How can a small helical protein grip a surface where oily side chains lie close to charged and polar ones? The nonpolar groups need covering, while the others need either a partner or continued access to water. The site in question belongs to a DNA-binding protein from Coprothermobacter, possibly a single domain of it, and the binder is a 94-residue minibinder.

Target sequence: MVDKEKVDRYVRLLDLYGKLLGKTEYEVAQAYLYYGLSVIEIASQRGTSRQAVAKQLDSAVRKLEQIEENVGFLRFVDCIVDELPEPEKQRVMRILEEN

Starting design: MSEEEREERRENLAELALEFASDEEGYEKALEWIDEMLIPQDSLMEIVEEYFPPDDEALIELKEMQEEVRENLEEFKEFAEEFEEELEEEEEEE

Predicted structure:
């Protein structure tokens, strides 16, 4: 079950690492995290059970966390942003959006 | 970070790379993604270095983090390249 308190974090991880997910996991994660679809709606669209969707979503977020644990890019960005004033923060965010 | 922690991370990175090397398009996507991540790291640190004096403790810590992230990405890339080469060799031996 996806932890609602971590949704903003998972969106950021998906932004960074989404290309590394399997196709089905990425599509389910997009539908839930980017588009705000419920598990029931995703299951209906894909012709699968709610349990299958929940499992794939859990797998997606677990993989995103595993990648971040071993790469550390989000932690690096957060540390940079925490040290910079607002104008420089905007420069950082612009660079990340261009990639 | 201890040698034990570094070796564990290398094992985890190899596991991830093997997964991607086994997927025809997944491997190419992983390599492209790694290159896309390496470029913005340098750009981000240019902003940081303009803001902090060279001996600032925060700058030193951020440079250490940059190095760690770069090493992780490069090790992942090296494993992915190695595993892709092994798969190609196995196909040729058939």
């Amino acid at each position: 079950m996806v932890d609602k308190e971590k949704v903003d974090r998972y969106v950021r991880l998906l932004d960074l690492y989404g290309k590394l997910l399997g196709k089905t996991e990425y599509e389910v994660a997009q539908a839930y995290l980017y588009y705000g679809l419920s598990v029931i709606e995703i299951a209906s669209q894909r012709g699968t059970s709610r349990q299958a969707v929940a499992k794939q979503l859990d797998s997606a977020v677990r993989k995103l966390e595993q990648i971040e644990e071993n790469v550390g890019f989000l932690r690096f960005v957060d540390c940079i942003v925490d040290e910079l004033p607002e104008p420089e923060k905007q420069r950082v965010m612009r660079i990340l959006e261009e990639n | 970070m201890s040698e034990e922690e570094r070796e564990e991370r290398r094992e985890n990175l190899a596991e991830l790379a093997l997964e991607f090397a086994s997927d025809e398009e997944g491997y190419e996507k992983a390599l492209e993604w790694i290159d896309e991540m390496l470029i913005p790291q340098d750009s981000l640190m240019e902003i940081v270095e303009e803001y902090f004096p060279p001996d600032d403790e925060a700058l030193i810590e951020l440079k250490e983090m940059q190095e760690e992230v770069r090493e992780n990405l490069e090790e992942f890339k090296e494993f992915a390249e190695e595993f892709e080469e092994e798969l190609e060799e196995e196909e040729e031996e058939e």

All structures and binding outcomes here are computed predictions, with no measurements behind them.

At the start, binder helix 1 lies against target K63, Q66, I67, N70 and L20. Helix 2 runs from target K19 across F73, F76 and I80 to R91, V92 and I95, and helix 3 follows the target from E83 back to N70.

Would L16->I be preferred over the starting design for engaging the target? No, neither is predicted to bind better. Leucine and isoleucine at this helix 1 position both rest against target Q66 and I67, so moving the branch point seems to matter little. Leucine stays.

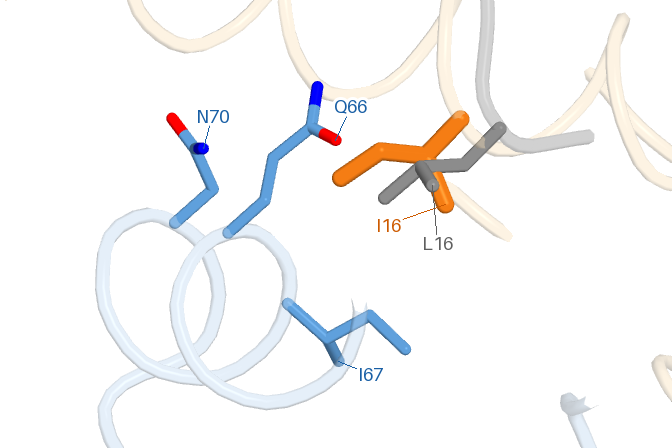
L16->I, with the old side chain in gray, the new one in orange, and target Q66, I67 and N70 in blue. These views use one predicted model apiece and draw its polar contacts as dashes; the text goes by what most predictions agree on, which may be fewer bonds.

Does L73->V improve or worsen predicted binding? Neither; it looks neutral. The shorter side chain in helix 3 nearly loses touch with target V71, but binder W33 now reaches that residue and binder E32 forms a salt bridge with target K19. These gains may offset the loss. The mutation is not kept.

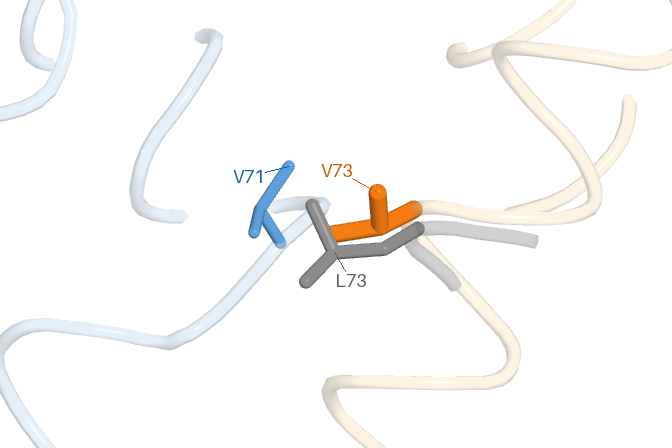
L73->V beside target V71.

Would ordering L73->Y give a better binder? No, the prediction is a worse one. Tyrosine keeps leucine's contact with target V71 and adds target F73, so the contacts alone do not explain the decline. Since the smaller valine is tolerated, the bulky ring or its hydroxyl may be hard to accommodate.

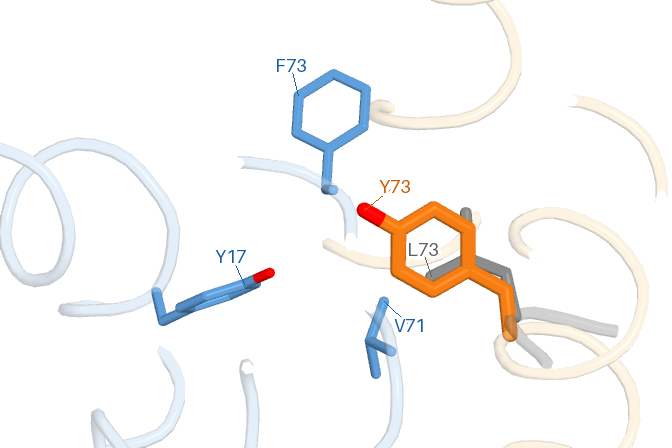
L73->Y with target Y17, V71 and F73.

Is the L44->H variant better, worse or tied? Worse, as modelled. Binder L44, in helix 2, sits among target I80, V92 and I95. Histidine gives up target V92 and reaches F73 and L96, but these neighbors are just as nonpolar. Burying the ring's polar nitrogens among them probably costs more than the new contacts return.

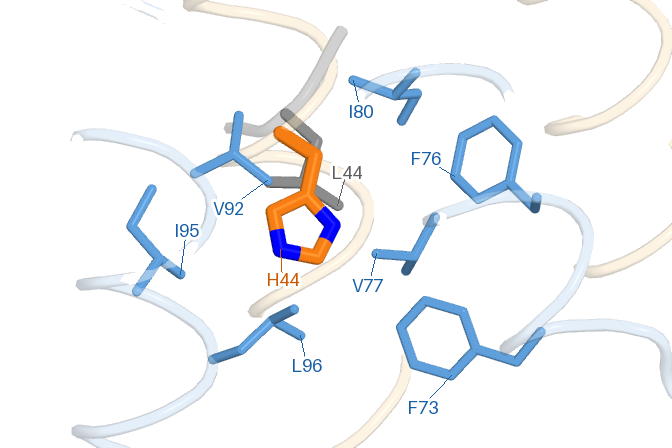
L44->H among target F73, F76, I80, V92, I95 and L96.

Is L13->P + E50->N + L62->V expected to increase affinity? No, a decrease is expected. Proline, which tends to disrupt helices, only grazes target N70, and its helix 1 neighbors R9 and N12 lose hold of that residue. Asparagine in helix 2 forfeits the salt bridge to target R91. Valine in helix 3 keeps target I80 but loses C79 and E83. Any of these could contribute, and the starting design stands.

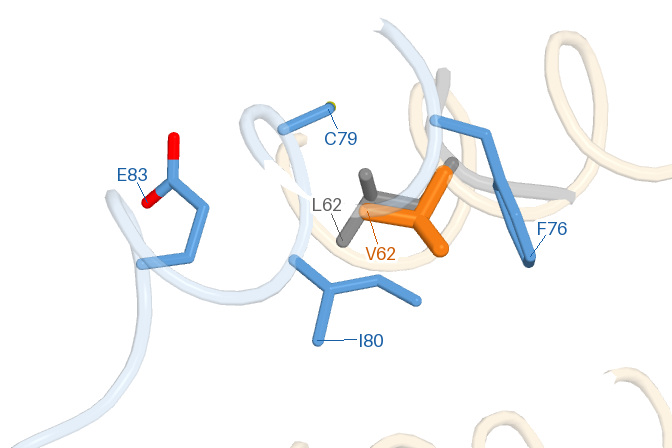
L62->V with target F76, C79, I80 and E83.

Would R9->I + G26->L be preferred over the starting design? Yes, it is predicted to bind better. Isoleucine in helix 1 lies against target N70, as arginine does. Leucine in helix 2 reaches target L20 from a position where glycine has no lasting contact, and it also favors a helix more than glycine does. That is a plausible source of the gain, though neither mutation is tested alone. Both are carried forward.

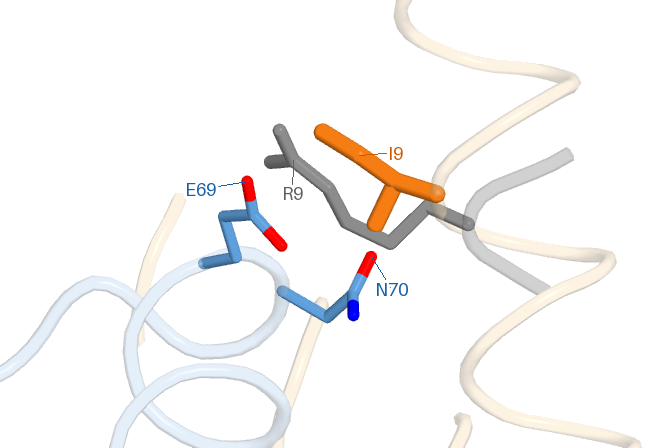
R9->I beside target E69 and N70.

Does I9->Q + N12->D + V69->I improve or worsen binding relative to the best design so far? It worsens predicted binding. In helix 1, both new residues merely brush target N70, and the hydrogen bond from binder N12 disappears. In helix 3, isoleucine adds contact with target V71, but binder N72 loses its hydrogen bond to that residue's backbone. A looser hold around target N70 and V71 may be responsible.

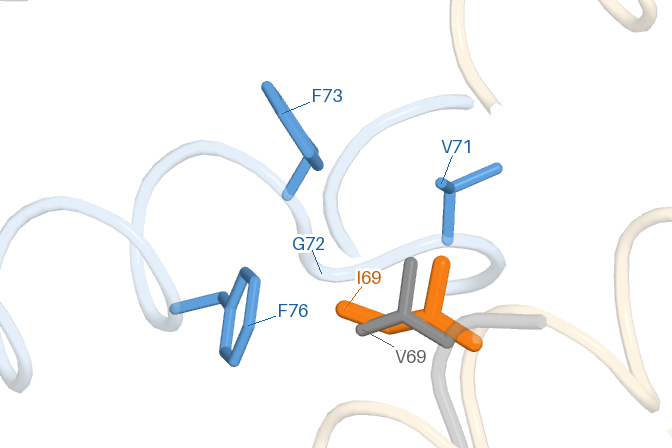
V69->I with target V71, G72, F73 and F76.

Does M65->V count as better, worse or a tie? A predicted tie. Methionine stretches from helix 3 across target R75, F76 and C79, whereas valine reaches only F76. The extra reach apparently adds little, but with no gain from the swap, methionine stays.

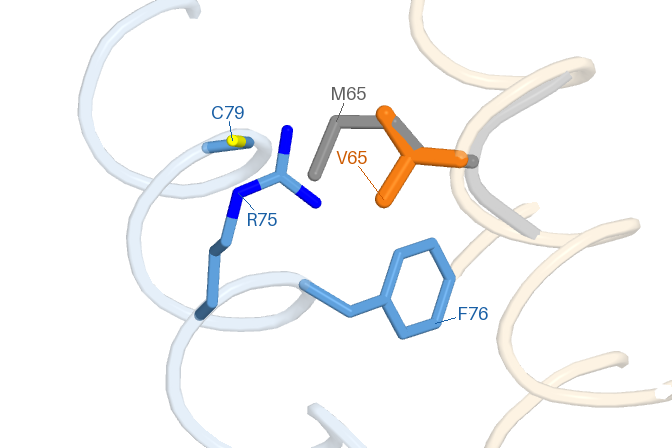
M65->V facing target R75, F76 and C79.

Is E36->V + M37->K expected to raise affinity? No, no change is expected. These helix 2 mutations remove the salt bridge to target K19 and methionine's contact with target F73. Lysine instead leans on target N99, which valine scarcely reaches. Binder E19 also loses its pairing with target K63. Such salt bridges may be worth little because water competes for the charges. Neither mutation is kept.

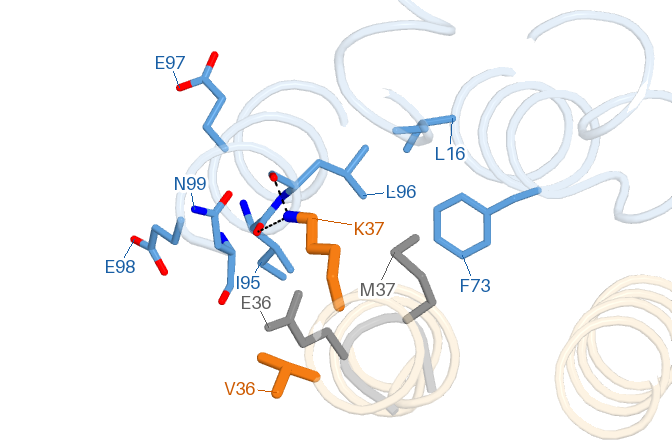
E36->V + M37->K with target L16, F73, I95, L96 and N99.

Would F52->H + M65->A be preferred over the best design so far? No, neither design has a predicted edge. Histidine, in the loop after helix 2, adds a hydrogen bond to the backbone of target E83, and binder Y51 gains one to target E88. Alanine retains only a faint touch on target F76. Gains and losses may cancel, or all may be small. The design is unchanged.

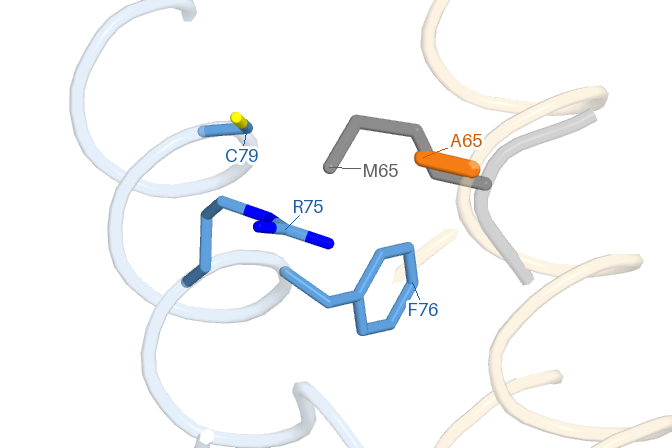
M65->A facing target R75, F76 and C79.

Does E68->D help or harm binding? Neither, by prediction. This helix 3 position has no persistent contact with the target in either form, and shortening the side chain preserves its charge, so the target probably senses little difference. Glutamate stays.

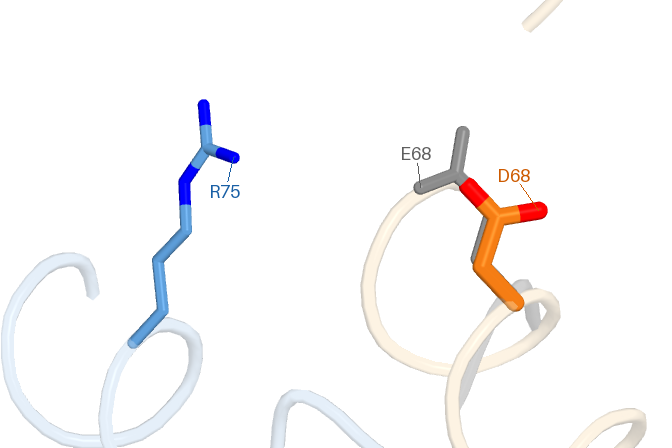
E68->D shown with target R75.

Would ordering L44->Y give a better binder than the current one? No, an equivalent one is predicted. Tyrosine keeps target I80, V92 and I95 and adds F76 and L96, while binder Q41 loses target F73 and F76 and binder I47 loses target I95. The ring seems to gain contact at its neighbors' expense. Its broad nonpolar face may explain why it is tolerated where histidine is not. Leucine is retained.

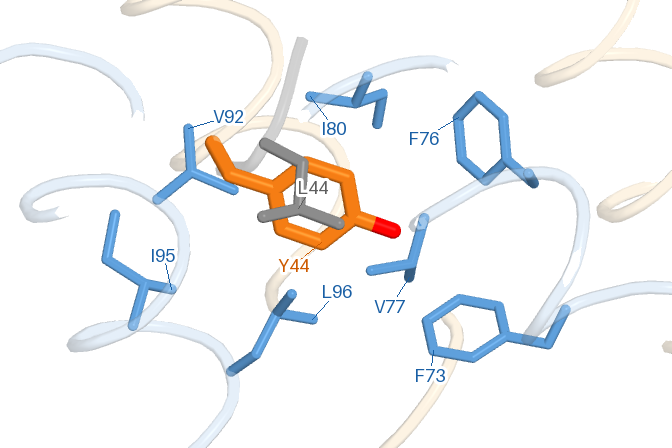
L44->Y among target F73, F76, I80, V92, I95 and L96.

Is F20->H + Y51->F better, worse or tied? Tied, as computed. Histidine in helix 1 stays against target L20 and hydrogen-bonds to its backbone, though binder L26 loses that residue. Phenylalanine in helix 2 keeps target L84 and P85 and adds E88, suggesting that the ring can do this job without a hydroxyl. Neither mutation is adopted.

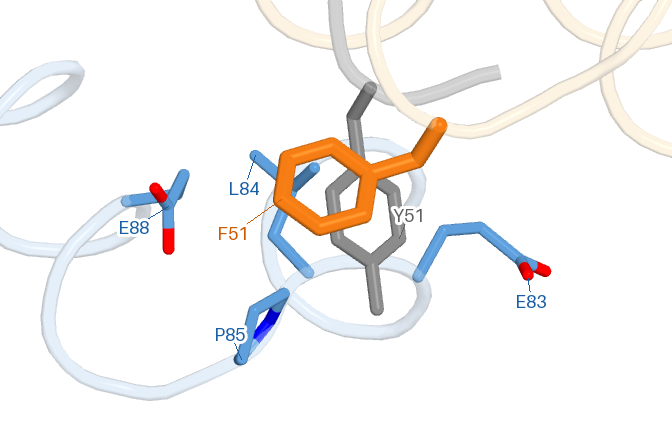
Y51->F with target E83, L84, P85 and E88.

Should F20->L + I47->D increase affinity? No, it is expected to stay about the same. The new leucine hardly reaches target L20. Aspartate in helix 2 gives up isoleucine's contacts with target V92 and I95 and only skims R91, forming no salt bridge. The contacts do not explain why these losses are tolerated. The variant is set aside.

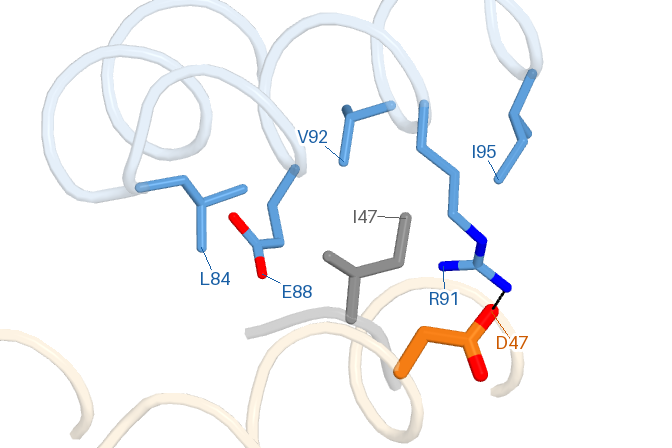
I47->D with target L84, E88, R91, V92 and I95.

Would E24->P + K29->V + F76->L be preferred over the best design so far? Yes, its predicted binding is better. Valine in helix 2 settles against target K19, which the original lysine barely meets, so nonpolar contact may replace a repulsion between like charges. Binder positions 24 and 76 have no stable target contact before or after, though they could affect the fold; proline is often comfortable at the start of a helix. The credit cannot be divided, and all three are carried forward.

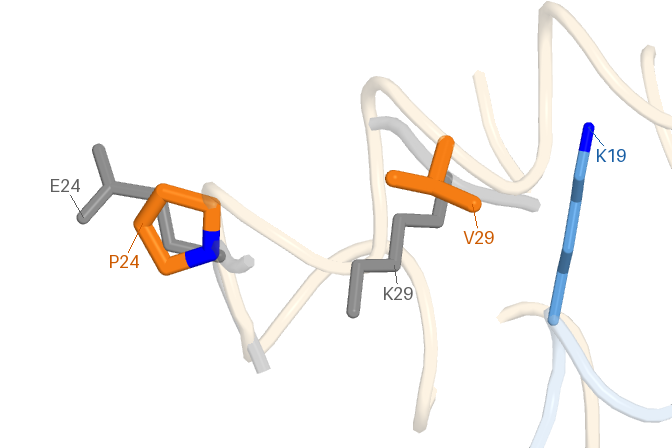
E24->P + K29->V shown with target K19.

Does E36->D + V48->L + L73->N improve or worsen binding? It worsens predicted binding greatly. The original residues pair with target K19, touch target I80 and cover target V71, respectively. The variant cannot be placed reliably on the target, so its contacts are unknown. Crowding at binder position 48 or a polar group at 73 could be at fault, particularly as an earlier variant tolerates losing the salt bridge from 36, but no cause is isolated.

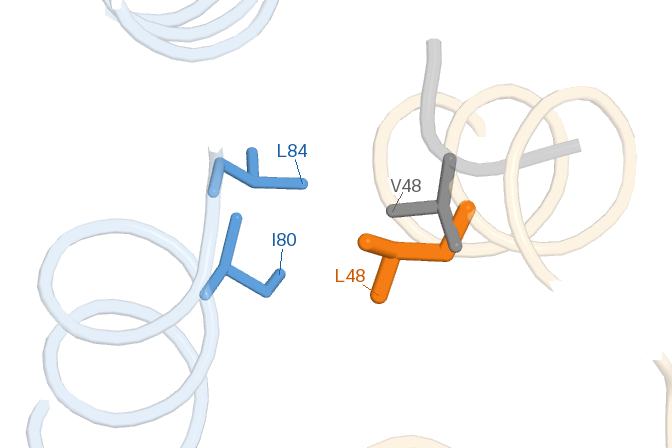
V48->L shown with target I80 and L84.

Would ordering Q41->L give a better binder than the best design so far? Yes, a better one is predicted. Both side chains extend from helix 2 onto target F73 and F76, but leucine offers those rings hydrocarbon in place of a polar amide, which probably makes burial more favorable. Nearby, binder P40 gains target F73, and binder L44 gains both rings. Here the improvement belongs to a single mutation, and it is kept.

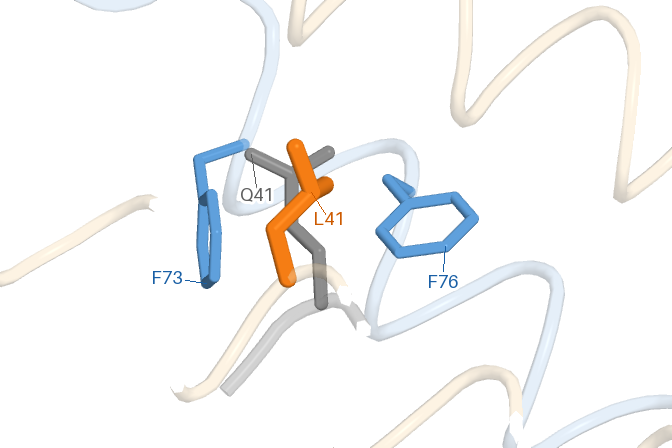
Q41->L beside target F73 and F76.

With that leucine in place, is L44->H better, worse or tied? Worse again in the prediction. Histidine loses target F76, adds V77 and L96, and even forms a hydrogen bond to the backbone of target V92. That bond apparently fails to repay the cost of taking a polar ring out of water, so touching more residues need not mean a better fit.

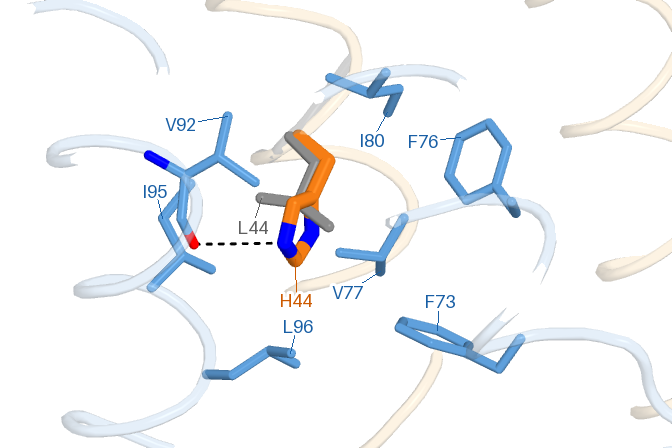
L44->H among target F73, F76, V77, I80, V92, I95 and L96.

Is F20->M expected to increase affinity? No, no change is expected. Phenylalanine rests on target L20, while methionine makes no sustained contact. Together with the ties for variants carrying histidine or leucine here, this suggests that the ring contributes little. Phenylalanine stays.

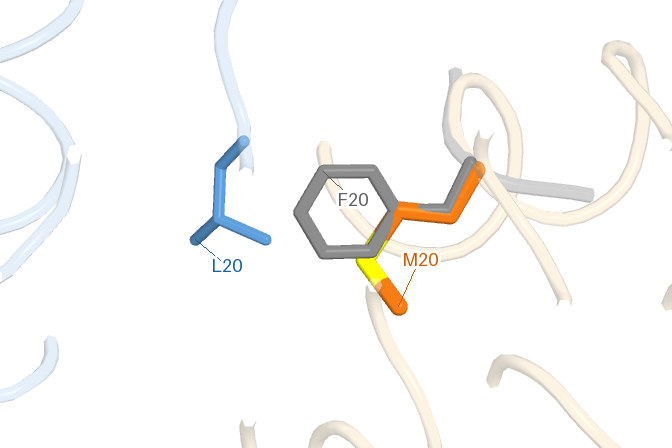
F20->M shown with target L20.

The best design overall carries R9->I + E24->P + G26->L + K29->V + Q41->L + F76->L. It is predicted to bind far better than the starting design, and its interface is modelled with confidence.

Final design: MSEEEREEIRENLAELALEFASDPELYEVALEWIDEMLIPLDSLMEIVEEYFPPDDEALIELKEMQEEVRENLEELKEFAEEFEEELEEEEEEE

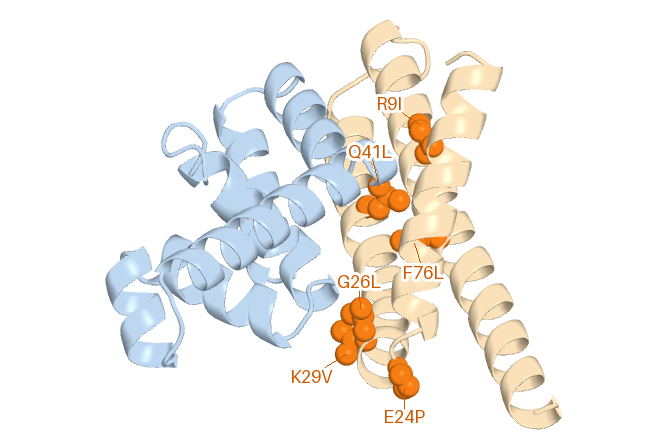
The final complex, with the target in pale blue, the binder in pale orange, and side chains that differ from the start as orange spheres.

What, then, does this target want from a binder? The predictions most clearly favor nonpolar side chains over target F73, F76, I80, V92 and I95. Leucine suits binder positions 41 and 44, with V48 and L62 also covering target I80. Tyrosine is tolerated at 44, but histidine is disfavored. Near target K19 and L20, the favored design places binder L26 and V29 alongside W33, although each of those mutations arrives with others.

Around target N70 and V71, the predictions support keeping helix 1 intact, the hydrogen-bonding amides of binder N12 and N72, and a modest aliphatic side chain at binder position 73, with much of this evidence coming from combined mutations. Binder positions 20, 65 and 68 are permissive, and the salt bridges to target K19 and K63 appear dispensable. The things to avoid are polar groups buried in the middle of the hydrophobic patch, tyrosine at binder position 73, and changes that loosen the hydrogen bonds to target N70 and V71.